A protein surface that mixes charged side chains with small hydrophobic groups poses two problems at once: a binder must cover the nonpolar atoms, and it must offer a partner to any charge it takes out of water. Here that surface is a stretch of helix and loop on an acyl carrier protein from Micromonosporaceae, and the binder is a nanobody.

Target: MSGQADRRAGTDIMARIHAVFDQRRPVGLDTNFFEAGLSSATLAEILTDLGQLGLTCTLIDLYRYPTVRQLTAATRPDSTPATSSPLPWLASG

Starting nanobody: DVQLQASGGGSVQAGGSLRLSCVASQNILDFLSMGWYRQVPGSQRERVALIGDRTITYAGSVEGRFTISRDNAKNSIYLQMNNLKPEDSAVYYCRALDDDDYWGQGTQVTVSS

A model of the two together, with the target as the first chain:
Amino acid sequence: MSGQADRRAGTDIMARIHAVFDQRRPVGLDTNFFEAGLSSATLAEILTDLGQLGLTCTLIDLYRYPTVRQLTAATRPDSTPATSSPLPWLASG
Amino acid sequence: DVQLQASGGGSVQAGGSLRLSCVASQNILDFLSMGWYRQVPGSQRERVALIGDRTITYAGSVEGRFTISRDNAKNSIYLQMNNLKPEDSAVYYCRALDDDDYWGQGTQVTVSS
């Protein structure tokens, strides 16, 4: 029986990010987006959906962090209550 | 090590109903999410329904006809499929997502017109 305390808000945001990618093509947490057959047009739609979750990221961010696990870690602030911490150049828009 | 056993498939006429079951070898509350996916030969596997901690989502083609549910006491998820159509014919797979990705063996659903 699991039930570990590490099912915090961090795991909730990872599940939500995963669901966005997974809607287009079944992927795991460590599936590389560019090897999964997701087109540039599909990735653009995904970026829009992630924005609706409060995650402001670009295609460059997906190249830098090409898995759900890596992207989640890169976009989380130090605190889960303040999970919206966009990259500086995106936030200035 | 996680094992998923999907069952409940079969043959039914259009308009009929089936209920799929998936039993997990561990407490299903410990997964990030679970879901049902389906595949027809020659196509990629597509998501039908997903159940997470606070969310349930459905593919547009099944919305209003299919219902995913969870029974924690039996470590199971279910897919109630009503008003089945021939295009719902596929192998249906149960999936659980944790740090790793776990798939069941699949159960065949065949809907004849």
């Amino acid at each position: 029986m699991s039930g570990q305390a590490d099912r915090r808000a961090g795991t909730d945001i990872m599940a939500r990010i995963h669901a966005v990618f997974d809607q287009r093509r079944p992927v795991g947490l460590d599936t590389n987006f560019f090897e999964a057959g997701l087109s540039s047009a599909t990735l653009a739609e995904i970026l829009t959906d992630l924005g609706q979750l409060g995650l402001t990221c670009t295609l460059i961010d997906l190249y830098r962090y090409p898995t759900v696990r890596q992207l989640t870690a890169a976009t989380r602030p130090d605190s889960t209550p303040a999970t919206s911490s966009p990259l500086p150049w995106l936030a200035s828009g | 090590d996680v094992q998923l056993q999907a069952s409940g498939g079969g043959s039914v006429q259009a308009g009929g109903s089936l209920r799929l079951s998936c039993v997990a070898s561990q407490n299903i509350l410990d997964f990030l999410s679970m879901g049902w996916y389906r595949q027809v030969p020659g196509s990629q596997r597509e998501r039908v329904a997903l159940i997470g901690d606070r969310t349930i989502t459905y593919a547009g083609s099944v919305e209003g006809r299919f219902t995913i549910s969870r029974d924690n006491a039996k470590n199971s998820i279910y897919l109630q499929m009503n008003n089945l159509k021939p295009e719902d014919s596929a192998v249906y797979y149960c999936r659980a997502l944790d740090d790793d990705d776990y798939w069941g063996q699949g159960t065949q659903v065949t809907v004849s017109s």

All structures and binding effects are predictions, not measurements, and may be mistaken. Numbering is sequential along each chain rather than by an antibody scheme. Mutations are always in the nanobody, and each mutant is compared with the parent, the best design so far.

L32K scores far below the parent. In CDR1, L32 rests against target T11, A15 and L29, and with lysine there the complex cannot be modelled reliably. The likely cost is burying a charge in a largely nonpolar patch.

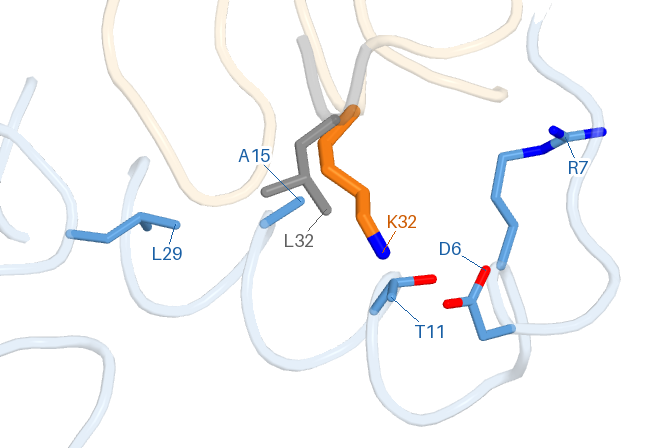
L32K laid onto the parent's pose, with the old side chain gray, the new one orange, and target residues, including T11, A15 and L29, blue. These views use one predicted model apiece and draw its polar contacts as dashes; some don't hold up in repeat predictions, and the text doesn't count them.

L29W/D30T/L32T, all in CDR1, underperforms in silico. Nanobody W29 and R54 gain backbone hydrogen bonds to target R8 and D12, respectively, and T30 grazes that arginine. However, the smaller, more polar T32 no longer reaches target L29, which may outweigh these gains.

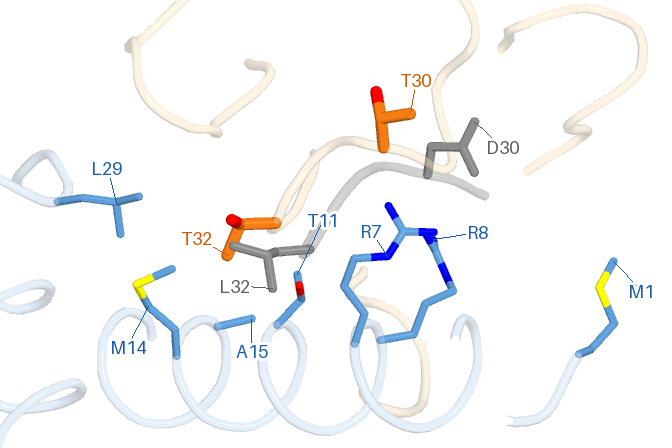
L32T and D30T near target R8, T11, A15 and L29.

D30R/L32V/R95W is predicted to bind far worse, with no dependable placement on the target. In the parent, R95 of CDR3 forms a salt bridge with target D22 and a hydrogen bond to the backbone of target V27. Tryptophan cannot supply that charge, although the other mutations may share the blame.

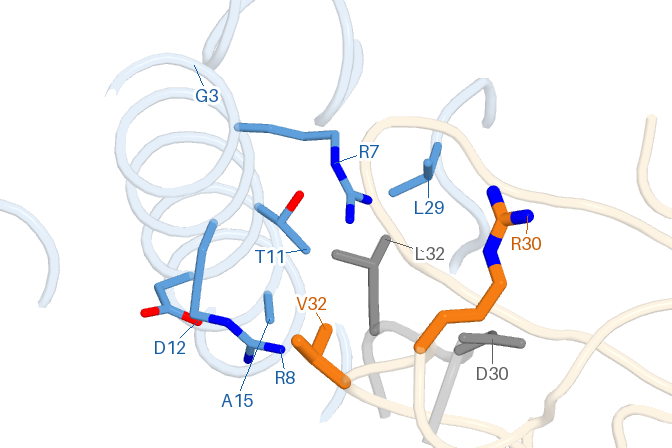
L32V and D30R near target R8, T11, A15 and L29.

N27T/T55I/D100N outperforms the parent in silico and replaces it. In CDR2, T55 has no lasting contact, whereas I55 lies against target R16, whose methylene groups can suit a hydrophobic neighbour. Nanobody R54 also gains a backbone hydrogen bond to that arginine. Positions 27 and 100 stay off the interface, so T55I is the plausible contributor, though it is not tested alone.

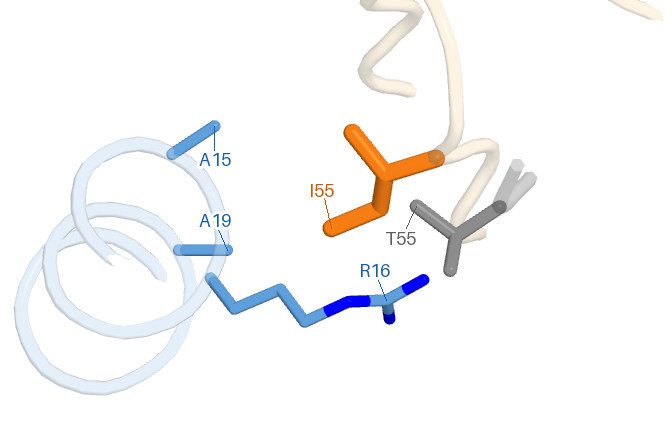
T55I beside target A15, R16 and A19.

L32I/L50M/I55L is inferior by the score. M50 in CDR2 reaches target A19, and L55 adds target A15. But I32, branched nearer the backbone than leucine, loses target L29, while framework residues Q44 and R47 lose packing against target R25 and D22. The losses appear to dominate.

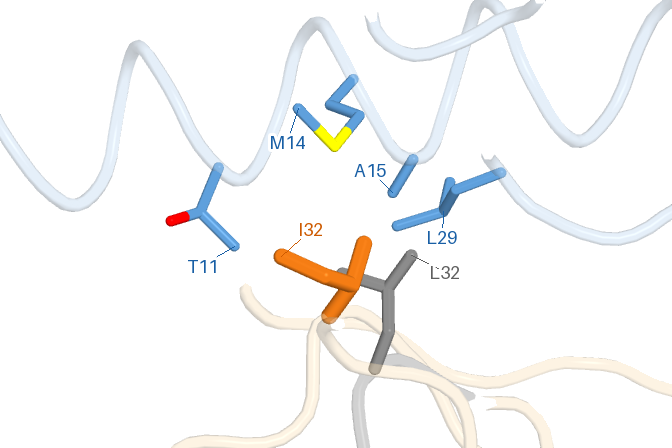
L32I among target T11, M14, A15 and L29.

R95Y is expected to hurt binding severely and yields no trustworthy complex. This single mutation isolates the arginine's importance. Neutral tyrosine cannot form the salt bridge to target D22, and its rigid ring probably also misses the backbone of target V27.

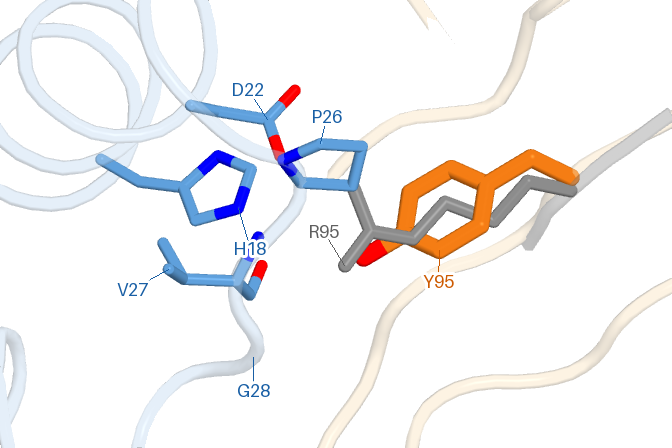
R95Y laid onto the parent's pose, near target H18, D22 and V27.

L50G/R54M/R95Y/L97Y also scores far below the parent, and its docking is uncertain. It alters R54, which touches target D12 and R16, and L97 of CDR3, which covers target H18 and L29. Since R95Y is so damaging alone, little can be concluded about its companions.

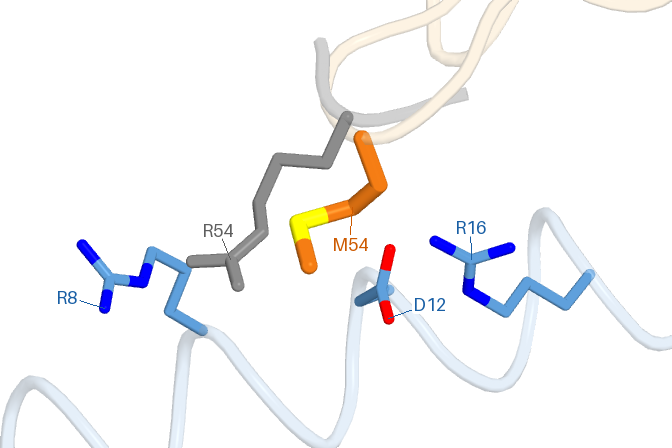
R54M laid onto the parent's pose, near target R8, D12 and R16.

S33I/L97I/D99N/D101T underperforms badly in silico, giving no clear binding mode despite keeping R95. D99N removes the charge that pairs with target R69, L97I reshapes a packing side chain, and S33I adds bulk beside target H18. Their effects cannot be separated from each other or from D101T.

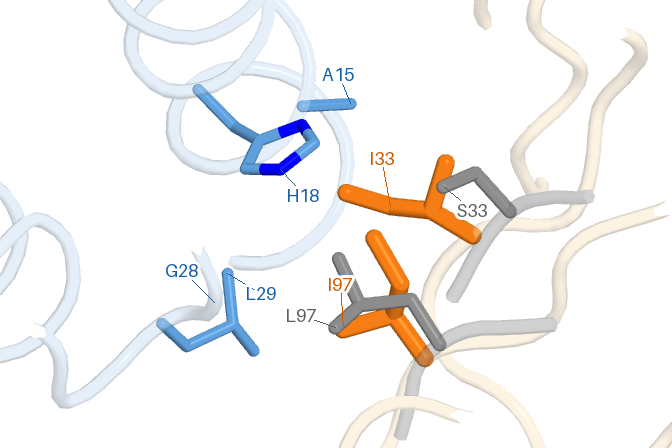
L97I and S33I near target A15, H18, G28 and L29.

L32M/I55L/D99S is predicted to bind worse. M32 adds target H18 to its contacts and L55 adds target A15, but S99 only brushes target D30 and R69. Extra packing apparently fails to repay the lost salt bridge.

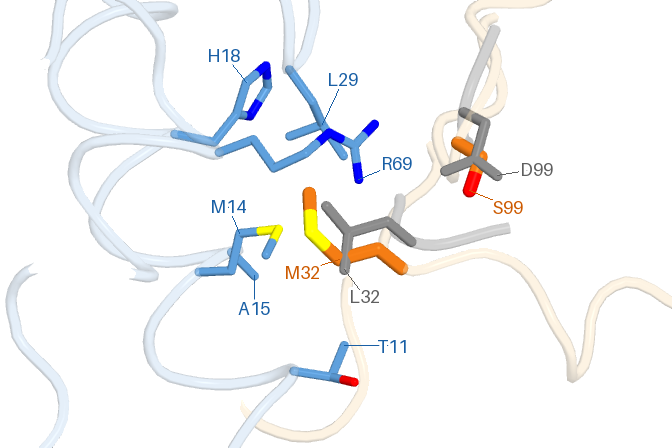
L32M and D99S with target M14, H18, L29 and R69.

L29E is superior by the score and is carried forward. Neither leucine nor glutamate at this CDR1 position touches the target consistently, so the contacts do not explain the gain.

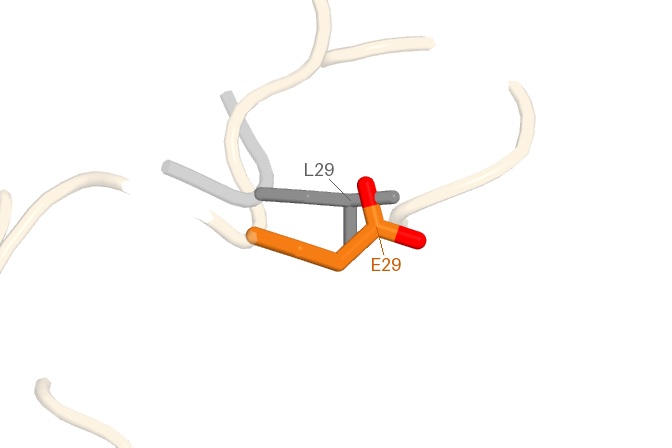
L29E, with no target residue close enough to be drawn.

S33T/L50F/R54H/R95K scores far below the new parent and cannot be placed with confidence. Lysine keeps the charge at 95 but lacks the guanidinium group that may let arginine hold target D22 and V27 together. Crowding from F50, or losing the contacts of R54, could also contribute.

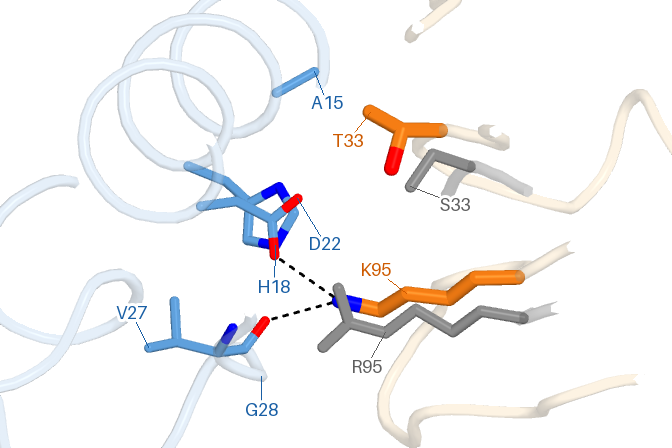
R95K and S33T near target H18, D22 and V27.

L32I/L50V/D53Y/L97I is expected to hurt greatly, again leaving the pose unresolved. D53Y removes a CDR2 salt bridge to target R8, and both leucines that touch target L29 change their branching. Preserving hydrophobicity may not preserve fit, but no single cause is established.

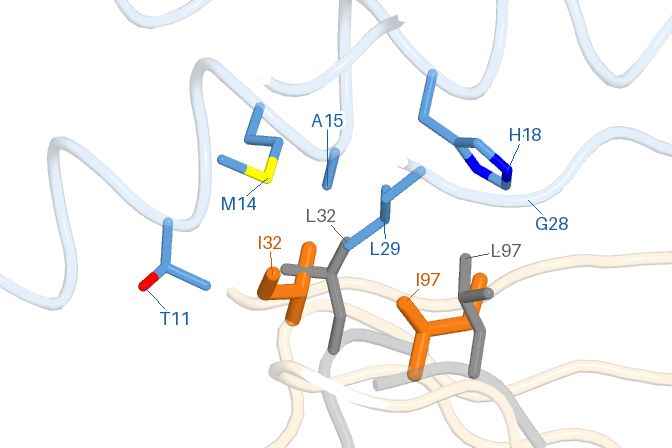
L32I and L97I near target M14, A15, H18 and L29.

L32F/S33T/L50A scores about level with the parent, which is retained. F32 trades target T11 for H18 while keeping target M14, A15 and L29, and positions 33 and 50 give up faint contacts. Nanobody R54 exchanges its backbone hydrogen bond to target R16 for a salt bridge with target D12.

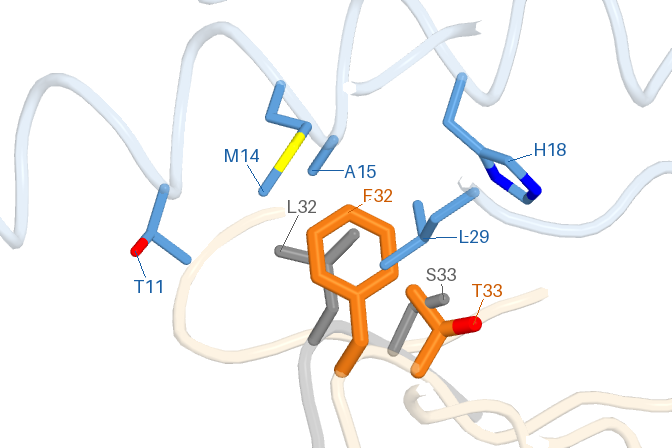
L32F and S33T among target T11, M14, A15, H18 and L29.

L32F alone underperforms in silico. The ring makes the same contacts as in the preceding mutant, and nanobody R54 makes the same exchange. Phenylalanine is therefore no improvement by itself, and S33T, L50A or both seem to offset its cost.

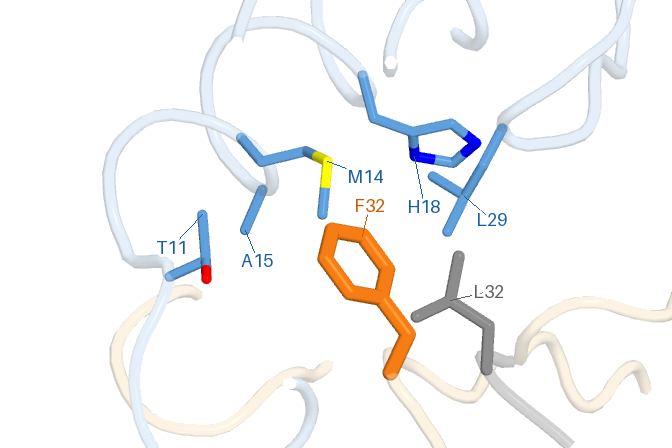
L32F among target T11, M14, A15, H18 and L29.

L32F/L50A/D53E/T57V scores above the parent and takes its place. F32 again reaches target H18, E53 gives up the salt bridge to target R8 and skims target T11, and V57 in CDR2 just meets target A19. These contacts do not readily explain the gain. Phenylalanine again fares better alongside A50, but D53E and T57V are never tested separately.

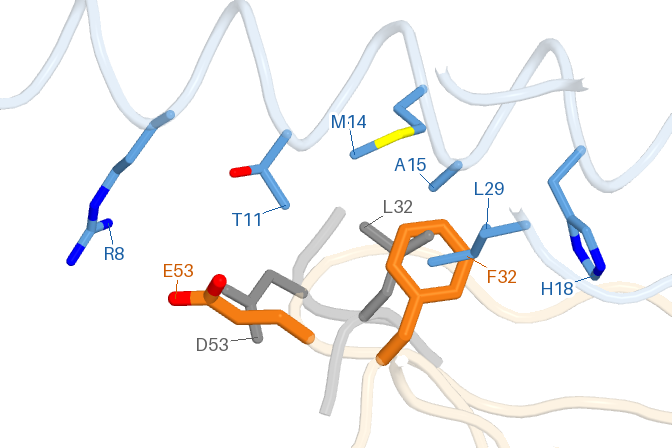
L32F and D53E near target R8, T11, H18 and L29.

V57L is predicted to bind worse. The longer leucine turns a light touch on target A19 into full packing, so more contact need not mean a better design. The contacts leave the reason open.

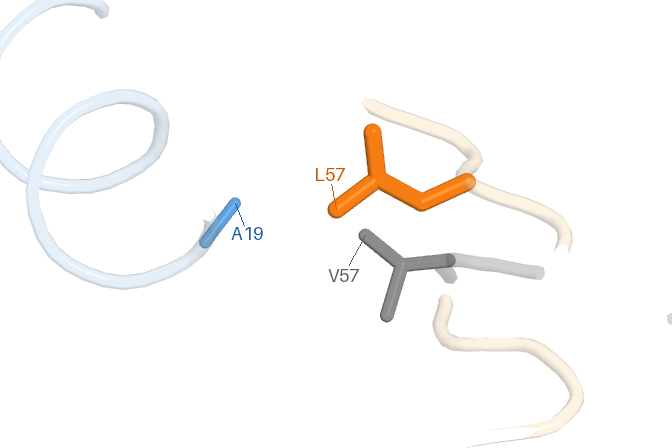
V57L beside target A19.

The best design overall carries N27T/L29E/L32F/L50A/D53E/T55I/T57V/D100N. It scores far above the starting nanobody, and its interface is modelled with confidence.

Final nanobody: DVQLQASGGGSVQAGGSLRLSCVASQTIEDFFSMGWYRQVPGSQRERVAAIGERIIVYAGSVEGRFTISRDNAKNSIYLQMNNLKPEDSAVYYCRALDDNDYWGQGTQVTVSS

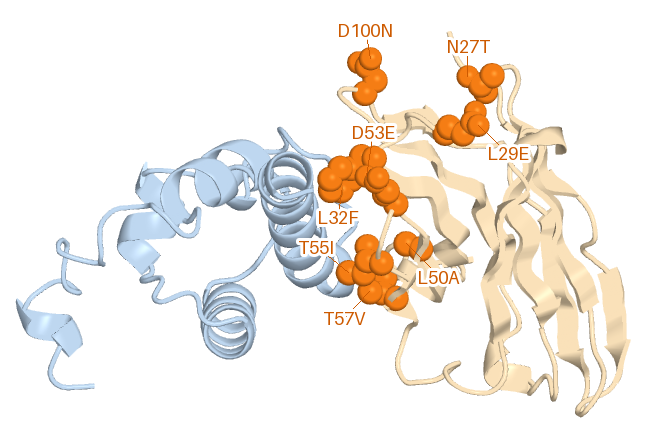
The final complex, with the target pale blue, the nanobody pale orange and side chains that differ from the start as orange spheres.

Against this target, the predictions favor arginine at nanobody position 95, joining target D22 to the backbone of target V27. Framework Y37 and R47 engage the same aspartate, while Q44 meets target R25 and W103 covers target P26, although these four are never mutated. The hydrophobic patch around target L29 suits leucine at 97 and leucine at 32, or phenylalanine at 32 when accompanied by the CDR2 changes. The favored designs also have isoleucine at 55 against target R16, aspartate at 99 opposite target R69, and glutamate at 29 away from the interface.

The predictions argue against replacing R95, putting lysine at 32, or enlarging valine to leucine at 57. Less directly, they disfavor side chains at 32 that fall short of target L29, and neutralizing nanobody D99.